Biochemist: A methionine surrounded by binder side chains marks this site on a hemerythrin-like domain-containing protein from Penicillium.

The target is: MTAVSSDIATTASPIPRPSFHGKARRPLNTYKGKTTTPAPRARILPTIQHEHREIEYHTRKILKSSDPDEQTRYQNLFIWELARHIIGEELVIYPALAKHVDDGQSRADKRRIEHQTIKQQLNACQGLQVTDPRFAPTLEALLDDVEYHFKQEESSDLPALEDELSQADSEALTSLLDRTKMFVPSRSHPLAPSKPPFETAVGLLTAPVDMVADIFRKWPHP

The starting minibinder is: MELAYLEAWFEEYEEDFPEEYQKRLGKLIKKVKKKGKKKLSKKEKDELGDILGEFFDEYGDDLDFSNEELFERQQRIQKKVEKRSKK

Here is the predicted structure of the unmutated complex.
């Protein structure tokens, strides 16, 4: 059966748009028959840790690259990735801290202050071309502050939050965080690798927050 | 919320929605556009939130976008928004 072995392998490999199959997707009733065990969703602490590791990994790849076009593409990804992460924490994580943890509002306030410093450093970093001799030291200083911020969350705030969350509530926070991912715009990120982004990090972080917050307002907040 | 952003966002993600949600989102966008408005009212934003909330409640666990894919889509959305908002 040449068609079975050859076509299946080829058909299984061609890359369509990465999605849950887009417009050609079957009508809803193919999904309404989900009677098997639902796919597990990670708790919120491991989810945030994974995002932290991705951000740190991508910033270090920028520093190690010798190709300015590659550095610019990863700079654009990193800026968007960190901005999305900050917005998700401010909309999802810090409200949950304030709601569930006795000193949670105080913890959230401290982390939001750290976010303001990180936003200012993002703005400074975004204003430099990767070929500027100040770029690497500026990015490294940003990374130091980011890693300290991440460590405080992972070692103290998120464990305290997790102690107050059922499995279901923690998974619901992860779901809510994931929903925000589709709505954080990237202002002036070029598709061509030769052009760096010149929009300020402040503009990148302030405009999307209002947009996401408006949509997010009606969603469940565990 | 700017209608131009919502239109560009929907153009980018339309094929990823089941047909029911494509129709509901498209209908909302057509209503706002027909009124000649540049921004959604509070009532229209609430309707958008309801549609998306139902979608994510039903299909949220089926979504599997990588960070790079989300980034590339947002870059295309921004480019479309710039074209629509040329002033």
């Amino acid at each position: 059966m040449t068609a079975v072995s050859s076509d299946i392998a080829t058909t299984a490999s061609p890359i369509p748009r990465p999605s849950f199959h887009g417009k050609a997707r079957r009508p809803l009733n193919t999904y309404k028959g989900k009677t098997t065990t639902p796919a597990p969703r990670a708790r919120i602490l491991p989810t945030i840790q994974h995002e932290h590791r991705e951000i740190e990994y991508h910033t270090r790849k920028i520093l190690k690259s010798s190709d300015p076009d590659e550095q610019t593409r990863y700079q654009n990804l990193f800026i968007w990735e960190l901005a999305r992460h900050i917005i998700g924490e401010e909309l999802v994580i810090y409200p949950a801290l304030a709601k569930h943890v006795d000193d949670g509002q105080s913890r959230a306030d401290k982390r939001r202050i750290e976010h303001q410093t990180i936003k200012q450093q993002l703005n400074a970093c975004q204003g430099l071309q990767v070929t500027d001799p100040r770029f690497a030291p500026t990015l490294e200083a940003l990374l130091d502050d980011v890693e300290y911020h991440f460590k405080q969350e992972e070692s103290s705030d998120l464990p305290a939050l997790e102690d107050e969350l059922s499995q279901a509530d923690s998974e619901a926070l992860t779901s809510l965080l994931d929903r925000t991912k589709m709505f954080v715009p990237s202002r002036s990120h070029p598709l061509a690798p030769s052009k760096p982004p010149f929009e300020t990090a402040v503009g990148l972080l302030t405009a999307p927050v209002d947009m996401v917050a408006d949509i997010f307002r009606k969603w469940p907040h565990p | 919320m700017e209608l131009a952003y919502l239109e560009a966002w929907f153009e980018e993600y339309e094929e990823d929605f089941p047909e029911e949600y494509q129709k509901r989102l498209g209908k909302l966008i057509k209503k706002v556009k027909k009124k000649g408005k540049k921004k959604l009212s509070k009532k229209e934003k609430d309707e958008l939130g309801d549609i998306l909330g139902e979608f994510f409640d039903e299909y949220g666990d089926d979504l599997d976008f990588s960070n790079e894919e989300l980034f590339e889509r947002q870059q295309r959305i921004q480019k479309k928004v710039e074209k629509r908002s040329k002033k």

How do they meet?

Structural biologist: The structures and outcomes here are all computed from modelled interfaces, not measured. That methionine, target M182, lies against binder Y13, F56 and L70, and its backbone hydrogen-bonds to binder W9 and Q74.

Biochemist: With that design as the template, what do the swaps K42D, F71T and Q75N do?

Structural biologist: Binder F71 rests on target N76, L77 and W80, while K42 grazes target R217 and Q75 grazes target S186. The mutant ranks far worse and has no reliable placement. Losing the ring's hydrophobic packing is a plausible cause, though it isn't isolated.

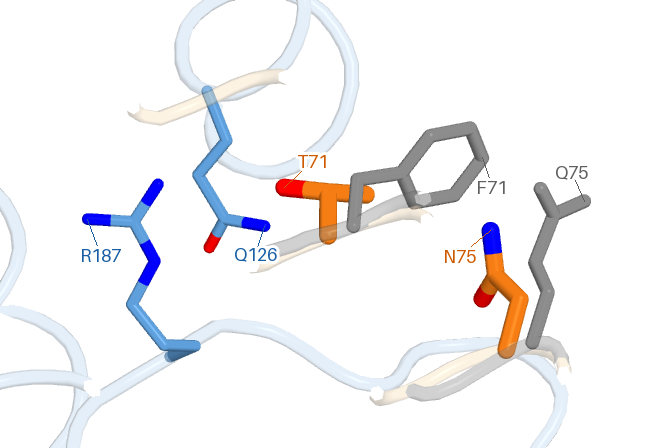
Binder F71T and Q75N appear with target Q126 and R187, old side chains in gray, new in orange and target residues in blue. Dashes in these pictures mark polar contacts in a single prediction; only those that persist from model to model count as bonds in the text.

Biochemist: What about Y13M, Q22R, D62S and E69F?

Structural biologist: Of these, only Y13 has a steady partner, target M182. The predicted effect is negative, and the pose becomes uncertain. Flexible methionine may cover that partner less well than a ring.

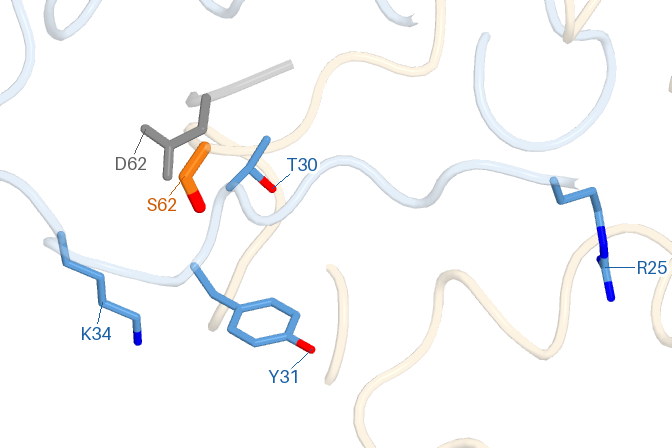
Binder D62S is shown with target R25, Y31 and K34.

Biochemist: And N67F, L70Y, Q78M and R84K?

Structural biologist: Binder N67 hydrogen-bonds to target E54 and E81, and L70 nestles against target W80, K181 and M182. Binder Q78 brushes the target's P185–S188 loop, and binder R84 is free. This ranks far worse, with no dependable pose. The rings might crowd the interface and cost hydrogen bonds.

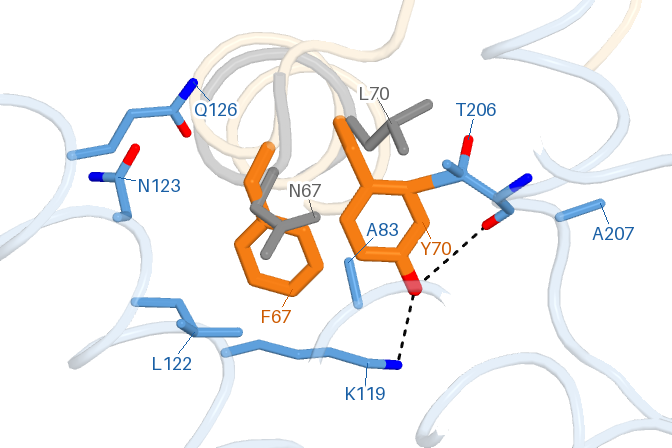
Binder N67F and L70Y are drawn with target K119, L122 and N123.

Biochemist: How do F17I and Q22E fare?

Structural biologist: Neither position holds the target steadily, and the ranking is essentially unchanged. The replacements stay unengaged too, although binder M1 and Y5 rearrange their contacts. The template stays.

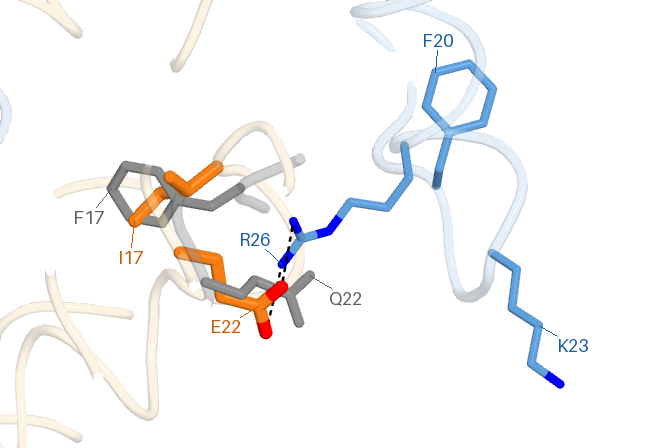
Binder F17I and Q22E appear with target F20, K23 and R26.

Biochemist: What comes of D16F with K79E?

Structural biologist: Both positions start without a stable partner. The mutant ranks better and becomes the template. The pose shifts, and F16 lightly touches target L28 and N29, while E79 remains free. A ring may suit that leucine better than a carboxylate, but such faint contact explains little.

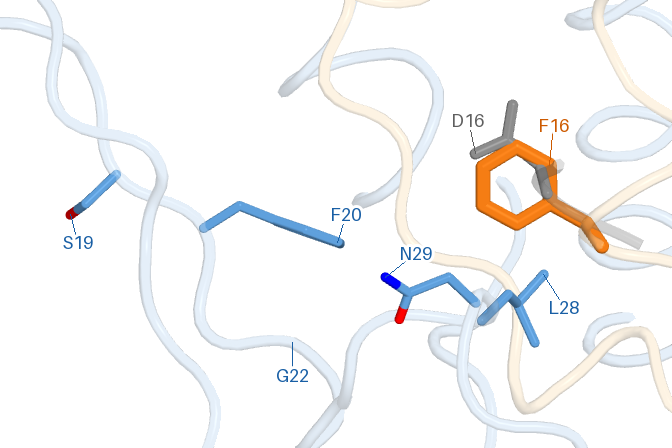
Binder D16F is shown with target F20, L28 and N29.

Biochemist: And K42E, G53Q and N67S?

Structural biologist: In this template K42 is free, G53 skims target R179 and W219, and N67 hydrogen-bonds to target E81 and R84. The predicted effect is positive, so all three carry forward. E42 forms a salt bridge with target R217, Q53 lies against target W219, and S67 bonds to target E54 and R84. Complementary charge and added packing could both contribute.

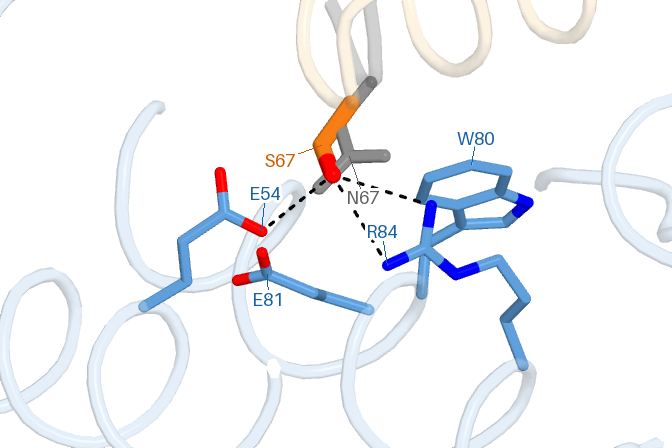
Binder N67S appears with target E54, W80, E81 and R84.

Biochemist: What about E58R, Y59I, D61P and E72N?

Structural biologist: Binder Y59 leans on target L28 and D61 pairs with target R41, while both glutamates are free. The mutant ranks far worse. I59 meets target Y31, N72 meets target D7, and P61 still touches the arginine without a salt bridge. That loss, or proline straining the helix, may be responsible.

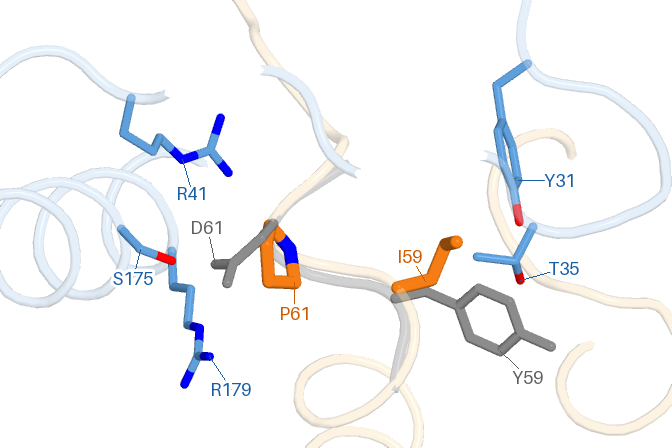
Binder D61P and Y59I are drawn with target Y31, R41 and R179.

Biochemist: How about G49A and Y59H?

Structural biologist: The backbone of G49 hydrogen-bonds to target W219, and Y59 contacts target L28. The predicted effect is strongly negative. The binder adopts a different pose in which neither new residue holds the target, so the responsible swap is unclear.

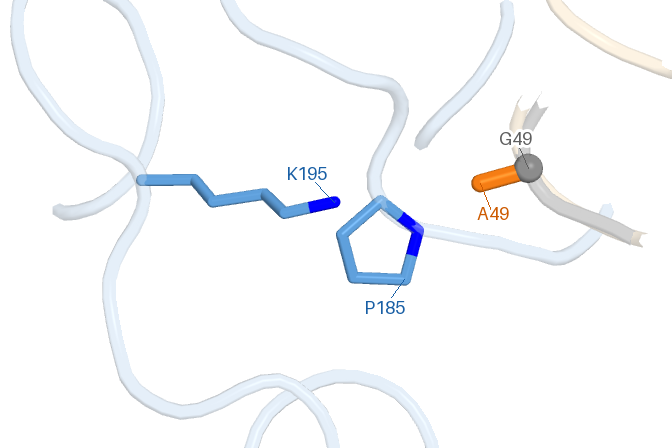
Binder G49A appears with target P185 and K195.

Biochemist: What happens with Q53G, L70Y and Q78F?

Structural biologist: Binder Q53 covers target W219, L70 sits against target W80, K181 and M182, and Q78 meets target R187 and S188. This ranks far worse, without a trustworthy pose. Both mutants containing L70Y suffer, suggesting tyrosine fits poorly, though both also put a hydrophobic residue at binder position 78.

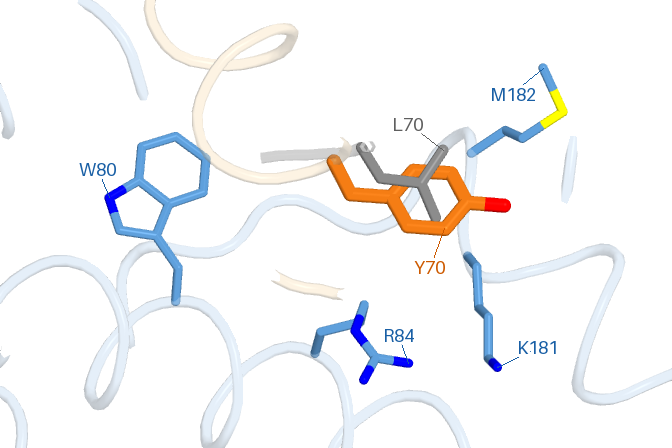
Binder L70Y is shown with target W80, R84, K181 and M182.

Biochemist: And E58D with D64T?

Structural biologist: Binder E58 is unengaged, and D64 only grazes target R25. The predicted effect is large and negative. In a shifted pose, D58 reaches target K32, while binder F71 and Q78 lose target S186 and S188, respectively. The local contacts don't explain so large a drop.

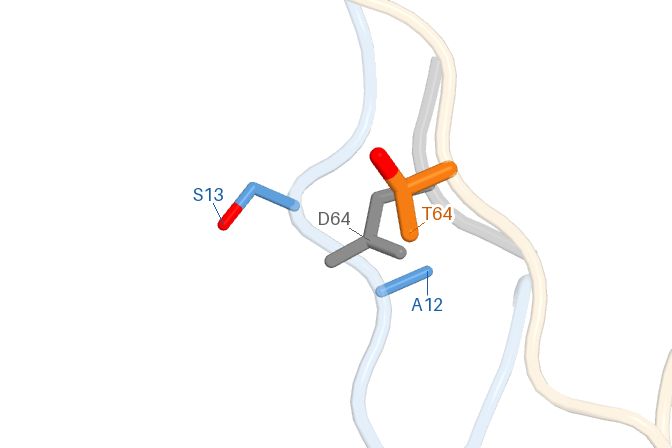
Binder D64T appears with target A12 and S13.

Biochemist: What about G49A, Y59H, Q78S and S85E?

Structural biologist: Binder G49 bonds to target W219, Y59 touches target L28, Q78 meets target R187 and S188, and S85 is free. This mutant ranks better and is the new template. A49 keeps the backbone bond, H59 brushes target K34, and E85 stays free. S78 hydrogen-bonds to the backbone of target S186 and rests against S188. Since G49A and Y59H alone rank far worse, the added pair makes the difference, probably through the small serine fitting that loop.

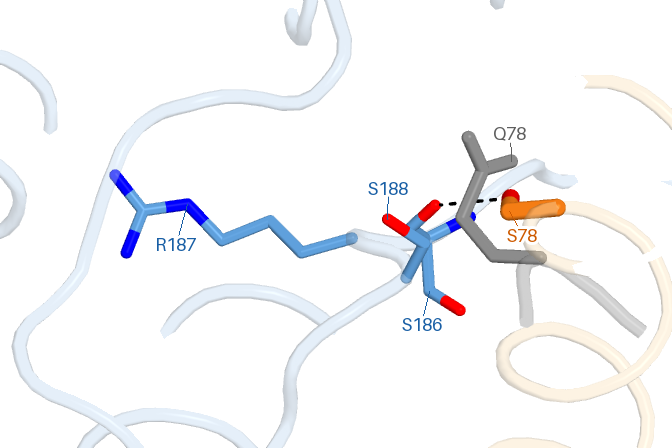
Binder Q78S is drawn with target S186, R187 and S188.

Biochemist: How do F16D, D46Q, Q53T and F56L fare?

Structural biologist: Binder F16 now covers target P27 and L28, D46 pairs with target R217, and Q53 meets target W219. F56 lies among target R179, M182, F183 and W219. The mutant ranks far worse and cannot be placed confidently. Shedding aromatic surface and a salt bridge together probably removes too much support.

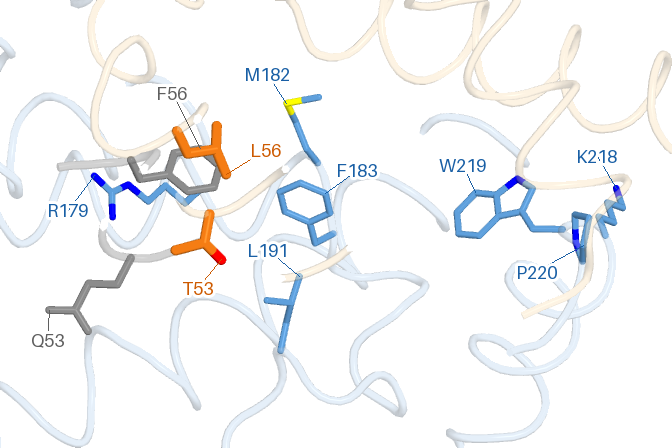
Binder F56L and Q53T appear with target R179, M182, F183 and W219.

Biochemist: And F65V, S66Y and Q74Y?

Structural biologist: Binder F65 touches target M182 and S66 is free. Q74 bonds to that methionine's backbone and lies along target V184 and P185. The predicted effect is strongly negative, leaving no settled pose. Tyrosine may be unable to reproduce the glutamine's bond, and valine offers less reach than phenylalanine.

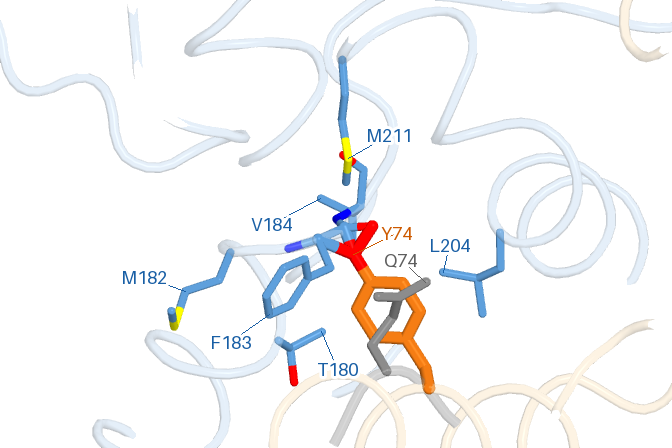
Binder Q74Y is shown with target M182, F183 and V184.

Biochemist: What do F17Y, E68R and Q75I do?

Structural biologist: Binder E68 pairs with target R17 and hydrogen-bonds to target H58, though it sits near target E54. Binder F17 is free, and Q75 skims the loop around target R187. The mutant ranks far worse, its placement uncertain. Reversing a charge beside an arginine is the likeliest cause.

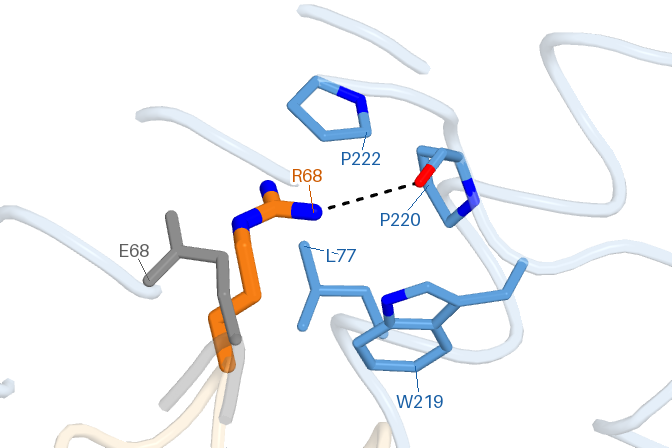
Binder E68R is drawn with target L77, W219 and P220.

Biochemist: What about Y5F with Q53Y?

Structural biologist: Binder Y5 hydrogen-bonds to the backbone of target F183 and touches P185 and M211, while Q53 rests on target W219. This ranks far worse. F5 retains packing but lacks the bonding hydroxyl, Y53 covers target W219 and P220, and binder D57 loses its salt bridge with target R179. The added packing apparently fails to repay the lost polar contacts.

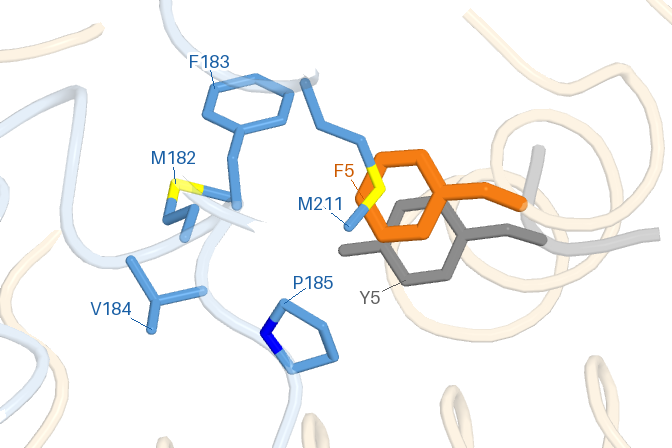
Binder Y5F appears with target F183, P185 and M211.

Biochemist: And E15I, F55L and E82K?

Structural biologist: Binder E15 grazes target L28 and N29, F55 has no steady target partner, and E82 hydrogen-bonds to target S188. The predicted effect is sharply negative. I15 merely brushes target Y31, K82 skims target P190, and binder S78 loses its bond to target S186. A loosened hold on that loop may explain it.

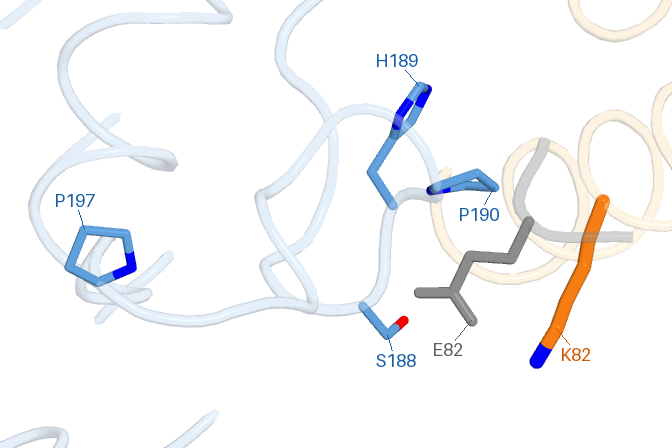
Binder E82K is shown with target S188, H189 and P190.

Biochemist: Which design is best overall?

Structural biologist: The template carrying D16F, K42E, G49A, G53Q, Y59H, N67S, Q78S, K79E and S85E ranks far better than the start, with a confident predicted interface.

Its sequence is: MELAYLEAWFEEYEEFFPEEYQKRLGKLIKKVKKKGKKKLSEKEKDELADILQEFFDEHGDDLDFSSEELFERQQRISEKVEKREKK

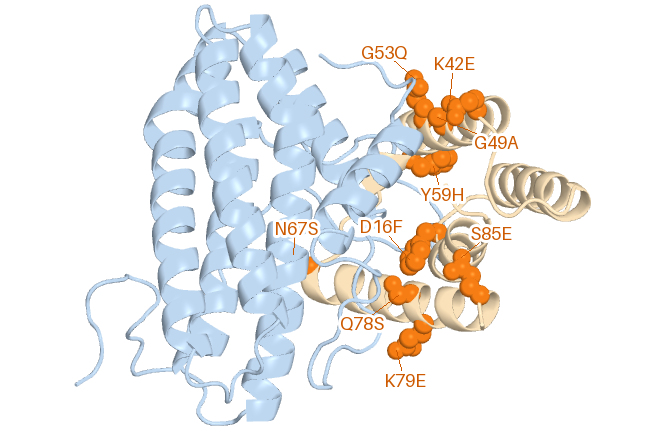
The final complex shows the target in pale blue and the binder in pale orange, with side chains that differ from the start as orange spheres.

Biochemist: So what does this target want from a binder?

Structural biologist: The predictions favor hydrophobic cover over target W80, M182 and F183, supplied by binder W9, Y13, F56, F65, L70 and F71. They favor hydrogen-bond donors at binder Y5, Q74 and S78, facing the target backbone from M182 to S186. Around that core, they favor acids at binder positions 42, 46, 50, 57, 61 and 68, opposite target R217, K218, R179, R41 and R17. Binder F16 near target L28, Q53 on target W219 and E82 by target S188 extend the interface.

They disfavor shrinking the core aromatics, putting rings at binder positions 70, 74 or 78, and removing the paired acids or the Y5 hydroxyl. Because every mutant combines swaps, each single-position preference remains an inference.